Substitutions in a minibinder against an archaeal ERCC4-type nuclease

The surface that the binder covers on this archaeal ERCC4-type nuclease is a largely nonpolar helical face, bordered by loops, a strand and a few acidic side chains. The binder, a 91-residue miniprotein, lays its helix 1 along this face, with helix 4 alongside. Every structure and binding effect described here is a prediction, and none of these proteins has been made or assayed.

Target sequence: MKLLIDHREGKVLPLIENICKDIPCEVTNLPLGDFLLTHDTTGILVERKSASDFLSSIRSNRLWDQLLRFMKTSTLLGCTLKRKLLIVHGTFDPECTAPFWSRLMGAYMEILFVYDIPIILAEDDAAFYECMRILIKREKAGKNDILPQSRWFRKHLSPDLPEMDVKRYILASLPSVGDVLARTLLNHFGSIRAVANASEKQLQRVEGVGKMKAKKIYQLFH

Starting binder sequence: RNLRKIRMFAFFVLQVFFQMARRRVSRRDRRFLRRMKRRALGAISLREFERVARELYRRFRNDPDNRFVRDAVRQLRDQMDEVRRLFRRRR

Computed backbone of the complex, before any changes:
Amino acid sequence: MKLLIDHREGKVLPLIENICKDIPCEVTNLPLGDFLLTHDTTGILVERKSASDFLSSIRSNRLWDQLLRFMKTSTLLGCTLKRKLLIVHGTFDPECTAPFWSRLMGAYMEILFVYDIPIILAEDDAAFYECMRILIKREKAGKNDILPQSRWFRKHLSPDLPEMDVKRYILASLPSVGDVLARTLLNHFGSIRAVANASEKQLQRVEGVGKMKAKKIYQLFH
Amino acid sequence: RNLRKIRMFAFFVLQVFFQMARRRVSRRDRRFLRRMKRRALGAISLREFERVARELYRRFRNDPDNRFVRDAVRQLRDQMDEVRRLFRRRR
């Protein structure tokens, strides 16, 4: 993985110097964009623009011509461009922004929905550094390429919990089994192994375990 | 449509509002804005962003002392209505 930096972005080098300790960085003449993050045969093209420059450029052909070039360019320096990003750094000044609120919001919507270019806000230098660092980390791990999937957040157990409490927690993870029924199952069968080896009929002998619960528990262990 | 892009737009709208309002309100109201910004940063759904925008609107819509913030929060409301319209077209 390598980060190419356009030679006209020299002011950014102090902001990202720690990134350049972790991956190869090269200052070069980019035909398009401010950064090209390369990984194998693919690349991520990044434009960096101040909030004031972004706001003033909305009414300029220069911005829209640049974005059109971004949208139309599929390959740069031998890399297939899989992502194109705009990072807007700094903050929007109230006096300059209030008269242009509707135009700013419309421009954001057009860039995002029509040009398919996400805009990331980085209010200060530390936020810009973190945006770049996290982008690189996630791209290295392939995490930006995975399809969305259901998330299951689970509480971590203390390693100091008594063994019986851990066994109860494990059983409470079974379908439709809560903490109370998990205790009842452990009391009846004596162990997780015994619950796992129980027949559907044996499971149904436990109060709170009906035909459907017994079938589901049995199927998970068999 | 693209629910992630609609959420990104809602967050952008709120961020610009917070940046504009921060230096134009009283110290008491800056505490309120910081609390609302924290809620927006922790939000995981479009409905949470809409709730934050509605509380901002309720707080500032009739502020007798600050026309700038009154006008800004009306624009925020209008943009969140656009967000809701985009979400409904998805359905």

In the starting model, binder residues K5, M8 and F9 meet the end of the site around target Y108, M109, L112 and F113. Binder F12 and V16 occupy the middle, by target L104 and M105, while Q19, M20 and R24 reach the other end, around target F92, P94 and E95. Throughout, residues numbered 90 or higher are the target's, and the rest are the binder's. Each variant is built on and compared with the template, the best design so far, which is initially the starting binder.

Variant 1. V16L+E82Y is predicted to bind much more weakly. On helix 1, L16 touches the same target residues as the valine, F92, W101, L104 and M105, and on helix 4, Y82 rests against M109 as the glutamate does. The losses lie elsewhere: binder F12 leaves L104, and Q79 leaves W101. The extra bulk may push neighboring side chains off the target, though either substitution could be responsible.

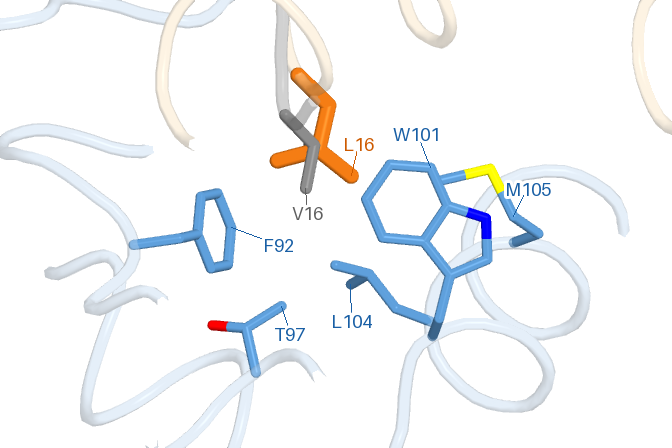
V16L beside target F92, W101, L104 and M105, with the old side chain in gray, the new one in orange and target residues in blue. Dashes in these pictures mark polar contacts in a single prediction; the description keeps to bonds found in a majority of the models.

Variant 2. With K5R+F12Y, predicted affinity falls sharply. In the template, K5 lies across target L112 and F113, hydrogen-bonds to the L112 backbone and forms a salt bridge with D116. F12 sits among F92, L104, M105, Y108 and L121. The variant cannot be placed reliably, so its contacts are unknown. Arginine keeps the positive charge, which makes a tyrosine hydroxyl in greasy surroundings the more plausible cost.

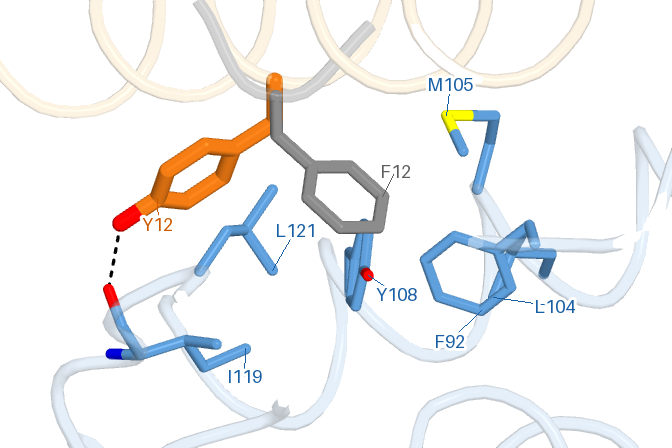
F12Y among target F92, L104, M105, Y108 and L121.

Variant 3. V13L+Q19T is predicted to weaken binding greatly, and it yields no dependable model of the complex. The template's V13 touches target M105, while Q19 lies against T91 and hydrogen-bonds to E123 and the F92 backbone. Threonine is probably too short to reach those partners, and leucine may be too large for the space beside M105.

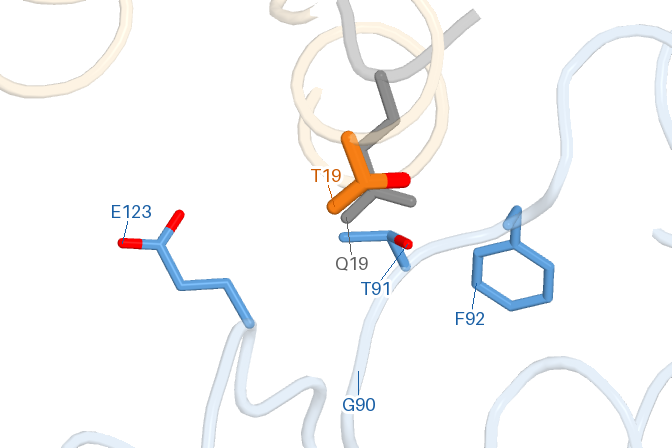
Q19T near target T91, F92 and E123.

Variant 4. The modelled interaction gets much weaker with R24W+Q75V. At position 24, a salt bridge to target E95 gives way to tryptophan resting on P94, which binder R23 now touches too. On helix 4, V75 stays against W101 but lacks the glutamine's polar tip. Farther off, F12 and V16 both lose L104, and K5 loses its hydrogen bond to the L112 backbone. This suggests that helix 1 settles less well along its length.

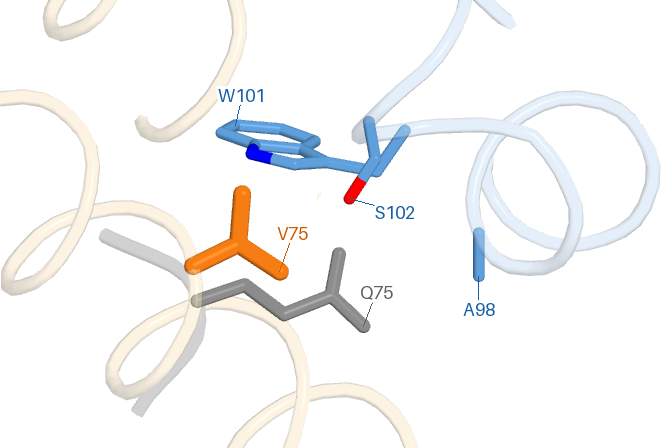
Q75V next to target A98, W101 and S102.

Variant 5. I6M+Q19V lowers predicted affinity by a wide margin. I6 touches target F113 in the template, and methionine retains its nonpolar character. Valine at 19, however, has no side-chain group that could hydrogen-bond to E123 or the F92 backbone. That is a reasonable suspect, but the variant's position on the target is too uncertain to confirm it.

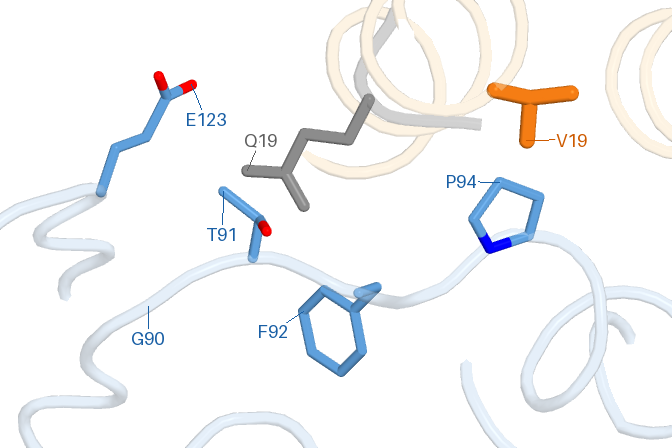
Q19V near target T91, F92 and E123, with the variant overlaid on the template's pose.

Variant 6. For N66S+Q75G, the prediction is much weaker binding. Position 66 lies in a loop and has no lasting contact with the target as either asparagine or serine. Q75 rests against target W101, whereas G75 offers it only a backbone hydrogen bond. Glycine leaves part of the indole uncovered and tends to destabilize helices, so it is the likelier cause, although an effect of S66 on the fold remains possible.

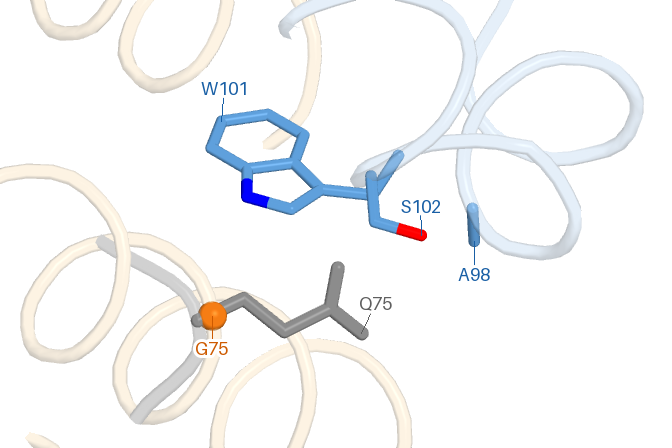
Q75G beside target A98, W101 and S102.

Variant 7. K5M+M20L brings a steep fall in predicted affinity, with no trustworthy docked structure. Methionine at 5 lacks the charged amine that lysine offers to target D116 and the L112 backbone. At 20, the template's flexible methionine lies among P94, T97, A98 and W101, a space that branched leucine may fit poorly.

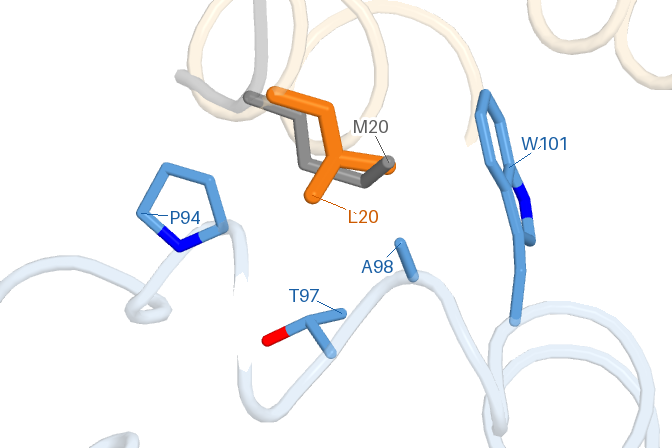
M20L among target P94, T97, A98 and W101.

Variant 8. Q19E+L86E is expected to bind far more weakly, and the model does not settle on a binding mode. Glutamate at 19 cannot normally donate hydrogen bonds as the amide does, and it would bring a negative charge close to target E123. On helix 4, L86E puts a charge where leucine covers M109. Either mismatch could account for the result.

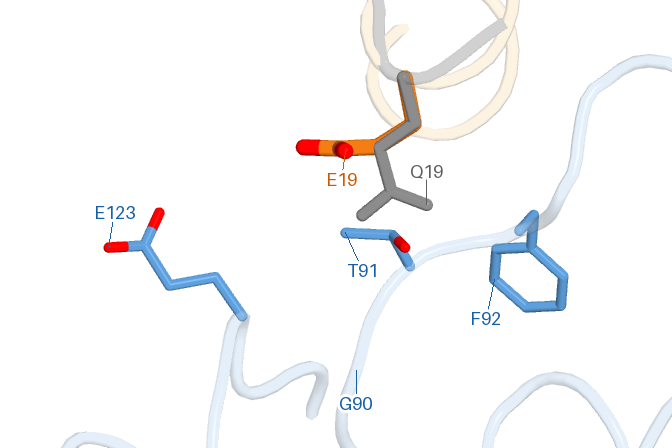
Q19E near target T91, F92 and E123.

Variant 9. With M8E+F17L, the modelled interaction gets far weaker. The template's M8 lies against target L112 and P118, with a backbone hydrogen bond to Y108, and F17 touches W101. No reliable structure emerges for the variant. A carboxylate probably suits the nonpolar patch at L112 poorly, and leucine offers W101 less surface than an aromatic ring does.

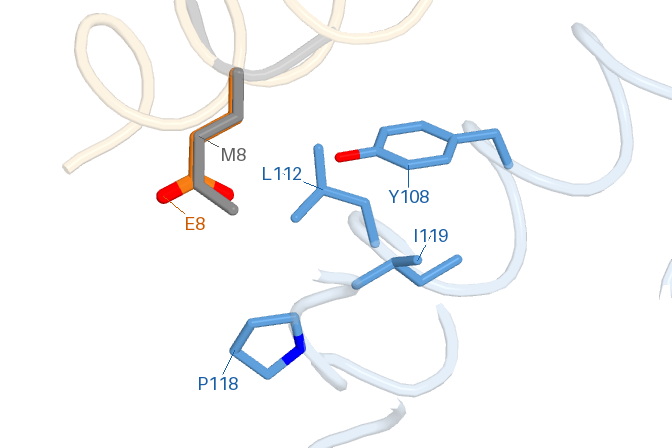
M8E beside target Y108, L112 and P118.

Variant 10. V13A+R24V is predicted to strengthen binding, and it becomes the template. A13 still touches target M105 despite its smaller size, and V24 exchanges the E95 salt bridge for nonpolar contact with P94. Binder M20 shifts from A98 toward F92, and F68 adds E95 and P99. Meanwhile M8 leaves P118, and Q19 loses its hydrogen bond to the F92 backbone. Smaller side chains may let the helix sit more comfortably, but neither substitution can be credited alone. The E95 salt bridge appears dispensable.

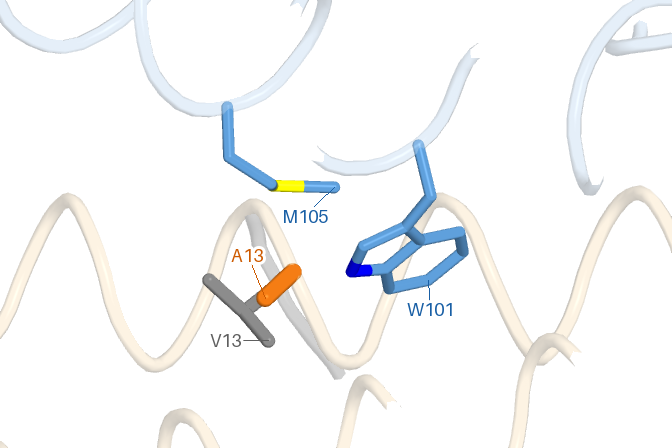
V13A next to target W101 and M105.

Variant 11. Predicted affinity falls with A13V+Q75L. The restored valine touches target W101 as well as M105. L75 keeps contact with W101 but cannot form the hydrogen bond that Q75 makes to the A98 backbone in this template. Several shifts seen in variant 10 reverse: M20 leaves F92, F68 leaves E95 and P99, and the M8 contact with P118 and the Q19 bond to F92 return. This fits a preference for alanine at 13, glutamine at 75, or both.

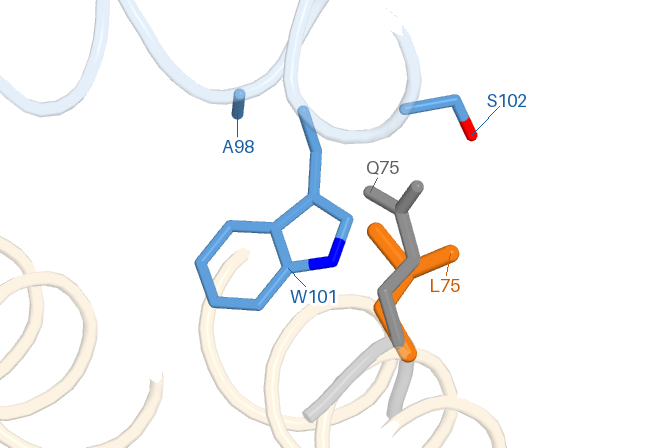
Q75L beside target A98, W101 and S102.

Variant 12. V16Y+M20Q is predicted to weaken binding severely, leaving the binder's placement unresolved. The template's V16 is enclosed by target F92, W101, L104 and M105, where a tyrosine ring probably has too little room. Glutamine at 20 is similar in length to methionine but would carry a polar amide into the largely nonpolar space by F92, P94, T97 and W101.

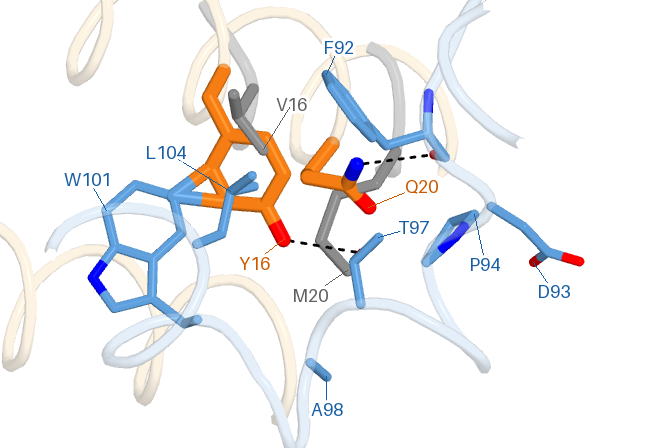
V16Y+M20Q near target F92, P94, T97, W101 and L104.

Variant 13. F9Y+A13E is predicted to bind much more weakly. In the template, F9 lies against target M105, Y108 and M109, and A13 also touches M105. Both substitutions add polar groups over this hydrophobic stretch, where shedding their water would probably be costly. That explanation rests on the template, because the variant has no credible bound arrangement.

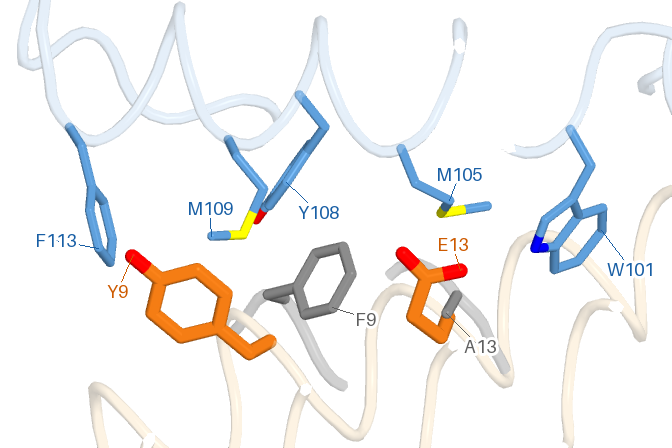
F9Y+A13E near target M105, Y108 and M109, with the variant overlaid on the template's pose.

Variant 14. F12L+R22N makes the modelled interaction much weaker. L12 keeps target Y108 and L121 and reaches I119, but loses L104 and M105. N22 makes no persistent contact, whereas R22 forms a salt bridge with E123 in this template. Binder M20 also leaves F92 and W101, and M8 loses its hydrogen bond to Y108. New contacts from I6 to F113, M8 to P118 and V16 to Y108 apparently do not compensate. Leucine may underfill the phenylalanine's space, and the lost charge pair may add to the cost.

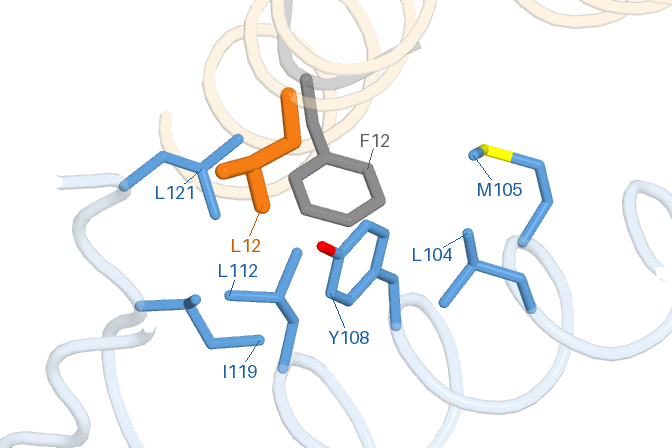
F12L among target L104, M105, Y108, I119 and L121.

Variant 15. With R23Q+F68L, predicted affinity rises, and both substitutions pass into the template. R23 only grazes target T91, whereas Q23 hydrogen-bonds to the F92 backbone and lies against P94. On helix 4, L68 keeps the phenylalanine's contacts with P94, E95 and A98 and gives up P99. Binder M20 moves from F92 back to A98. An amide that suits the target's loop backbone is a plausible source of the gain, though leucine may contribute too.

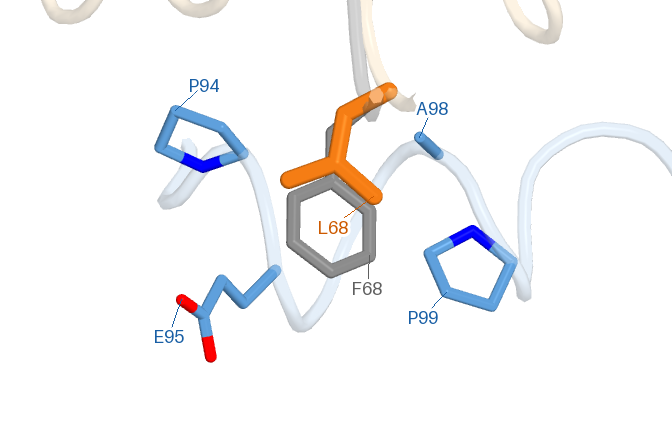
F68L beside target P94, E95, A98 and P99.

Variant 16. M8Y+L76E is expected to weaken binding considerably. M8 lies against target L112 and hydrogen-bonds through its backbone to Y108, while Y8 only brushes them. On helix 4, E76 keeps the leucine's contact with W101 and adds a hydrogen bond to it, and Q75 gains hydrogen bonds to S102. However, F12 and V16 both lose L104, and N2 leaves F113. Added polar contacts from helix 4 seem unable to repay a looser fit of helix 1.

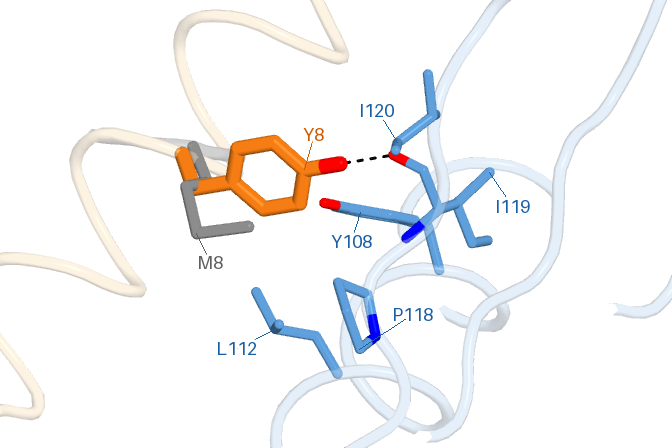
M8Y near target Y108, L112 and P118.

Variant 17. The modelled interaction gets weaker with V16L+L68I. L16 keeps the valine's partners and adds target T97, while I68 keeps P94 and E95 but loses A98. Binder M8 gains P118, F17 leaves W101, and F12 loses L104, as it does in variant 1. Because that loss accompanies V16L in different backgrounds, leucine probably crowds the center of the interface, although the isoleucine may also carry a cost.

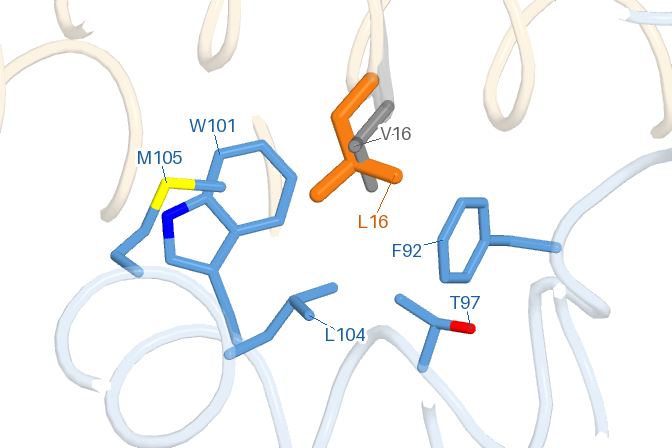
V16L among target F92, T97, W101, L104 and M105.

Variant 18. A13Y+Q23E is predicted to bind far more weakly. Y13 keeps target M105 and adds both packing and a hydrogen bond with W101. E23 stays against P94 but loses the glutamine's bond to the F92 backbone, as expected when a donor is removed. Binder M8 gains P118, but F12 and V16 lose L104, and A72 leaves W101. The large ring may prop the helix away from the target even while making contacts of its own.

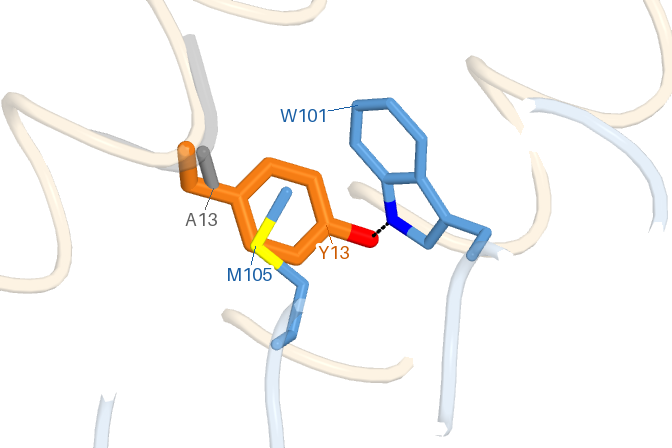
A13Y next to target W101 and M105.

The best design overall is variant 15, which carries V13A+R23Q+R24V+F68L relative to the start. It is predicted to bind much more tightly than the starting binder, and its interface is modelled with confidence.

Final binder sequence: RNLRKIRMFAFFALQVFFQMARQVVSRRDRRFLRRMKRRALGAISLREFERVARELYRRFRNDPDNRLVRDAVRQLRDQMDEVRRLFRRRR

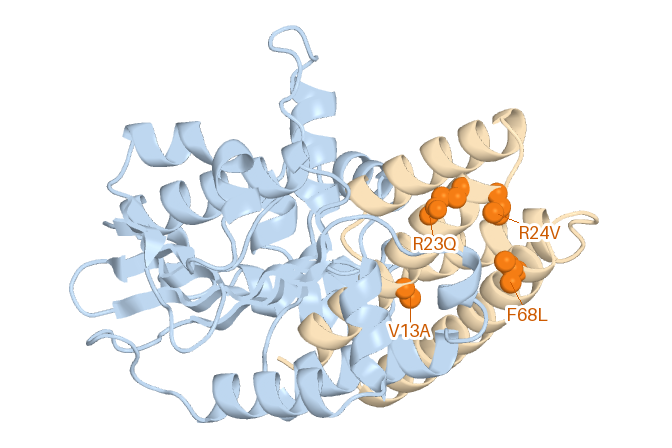
The whole final complex, with the target in pale blue, the binder in pale orange and the side chains that differ from the start as orange spheres.

The predictions favor a closely fitted nonpolar face on binder helix 1, although the paired substitutions leave each individual preference an inference. That face uses phenylalanine at 9 and 12 against target M105 and Y108, valine at 16 between F92, W101, L104 and M105, and alanine at 13. Flexible methionines at 8 and 20 cover L112 and the space between P94 and W101, and F17 adds a ring against W101. Contact between binder F12 and target L104 is a useful sign of fit, since every variant seen to lose it has lower predicted affinity.

Around the edges, the predictions favor lysine at 5 for target D116, arginine at 22 for E123, and glutamines at 19 and 23 for the F92 backbone. Valine at 24 and leucine at 68 suit P94. On helix 4, glutamine at 75 both covers W101 and hydrogen-bonds to the A98 backbone. The predictions argue against added bulk at 13 or 16, hydroxyls or charges on the nonpolar face, a smaller side chain at 12, and acidic or nonpolar replacements for these glutamines. A new contact at the substituted position appears to be worth little if the center of helix 1 loses its fit.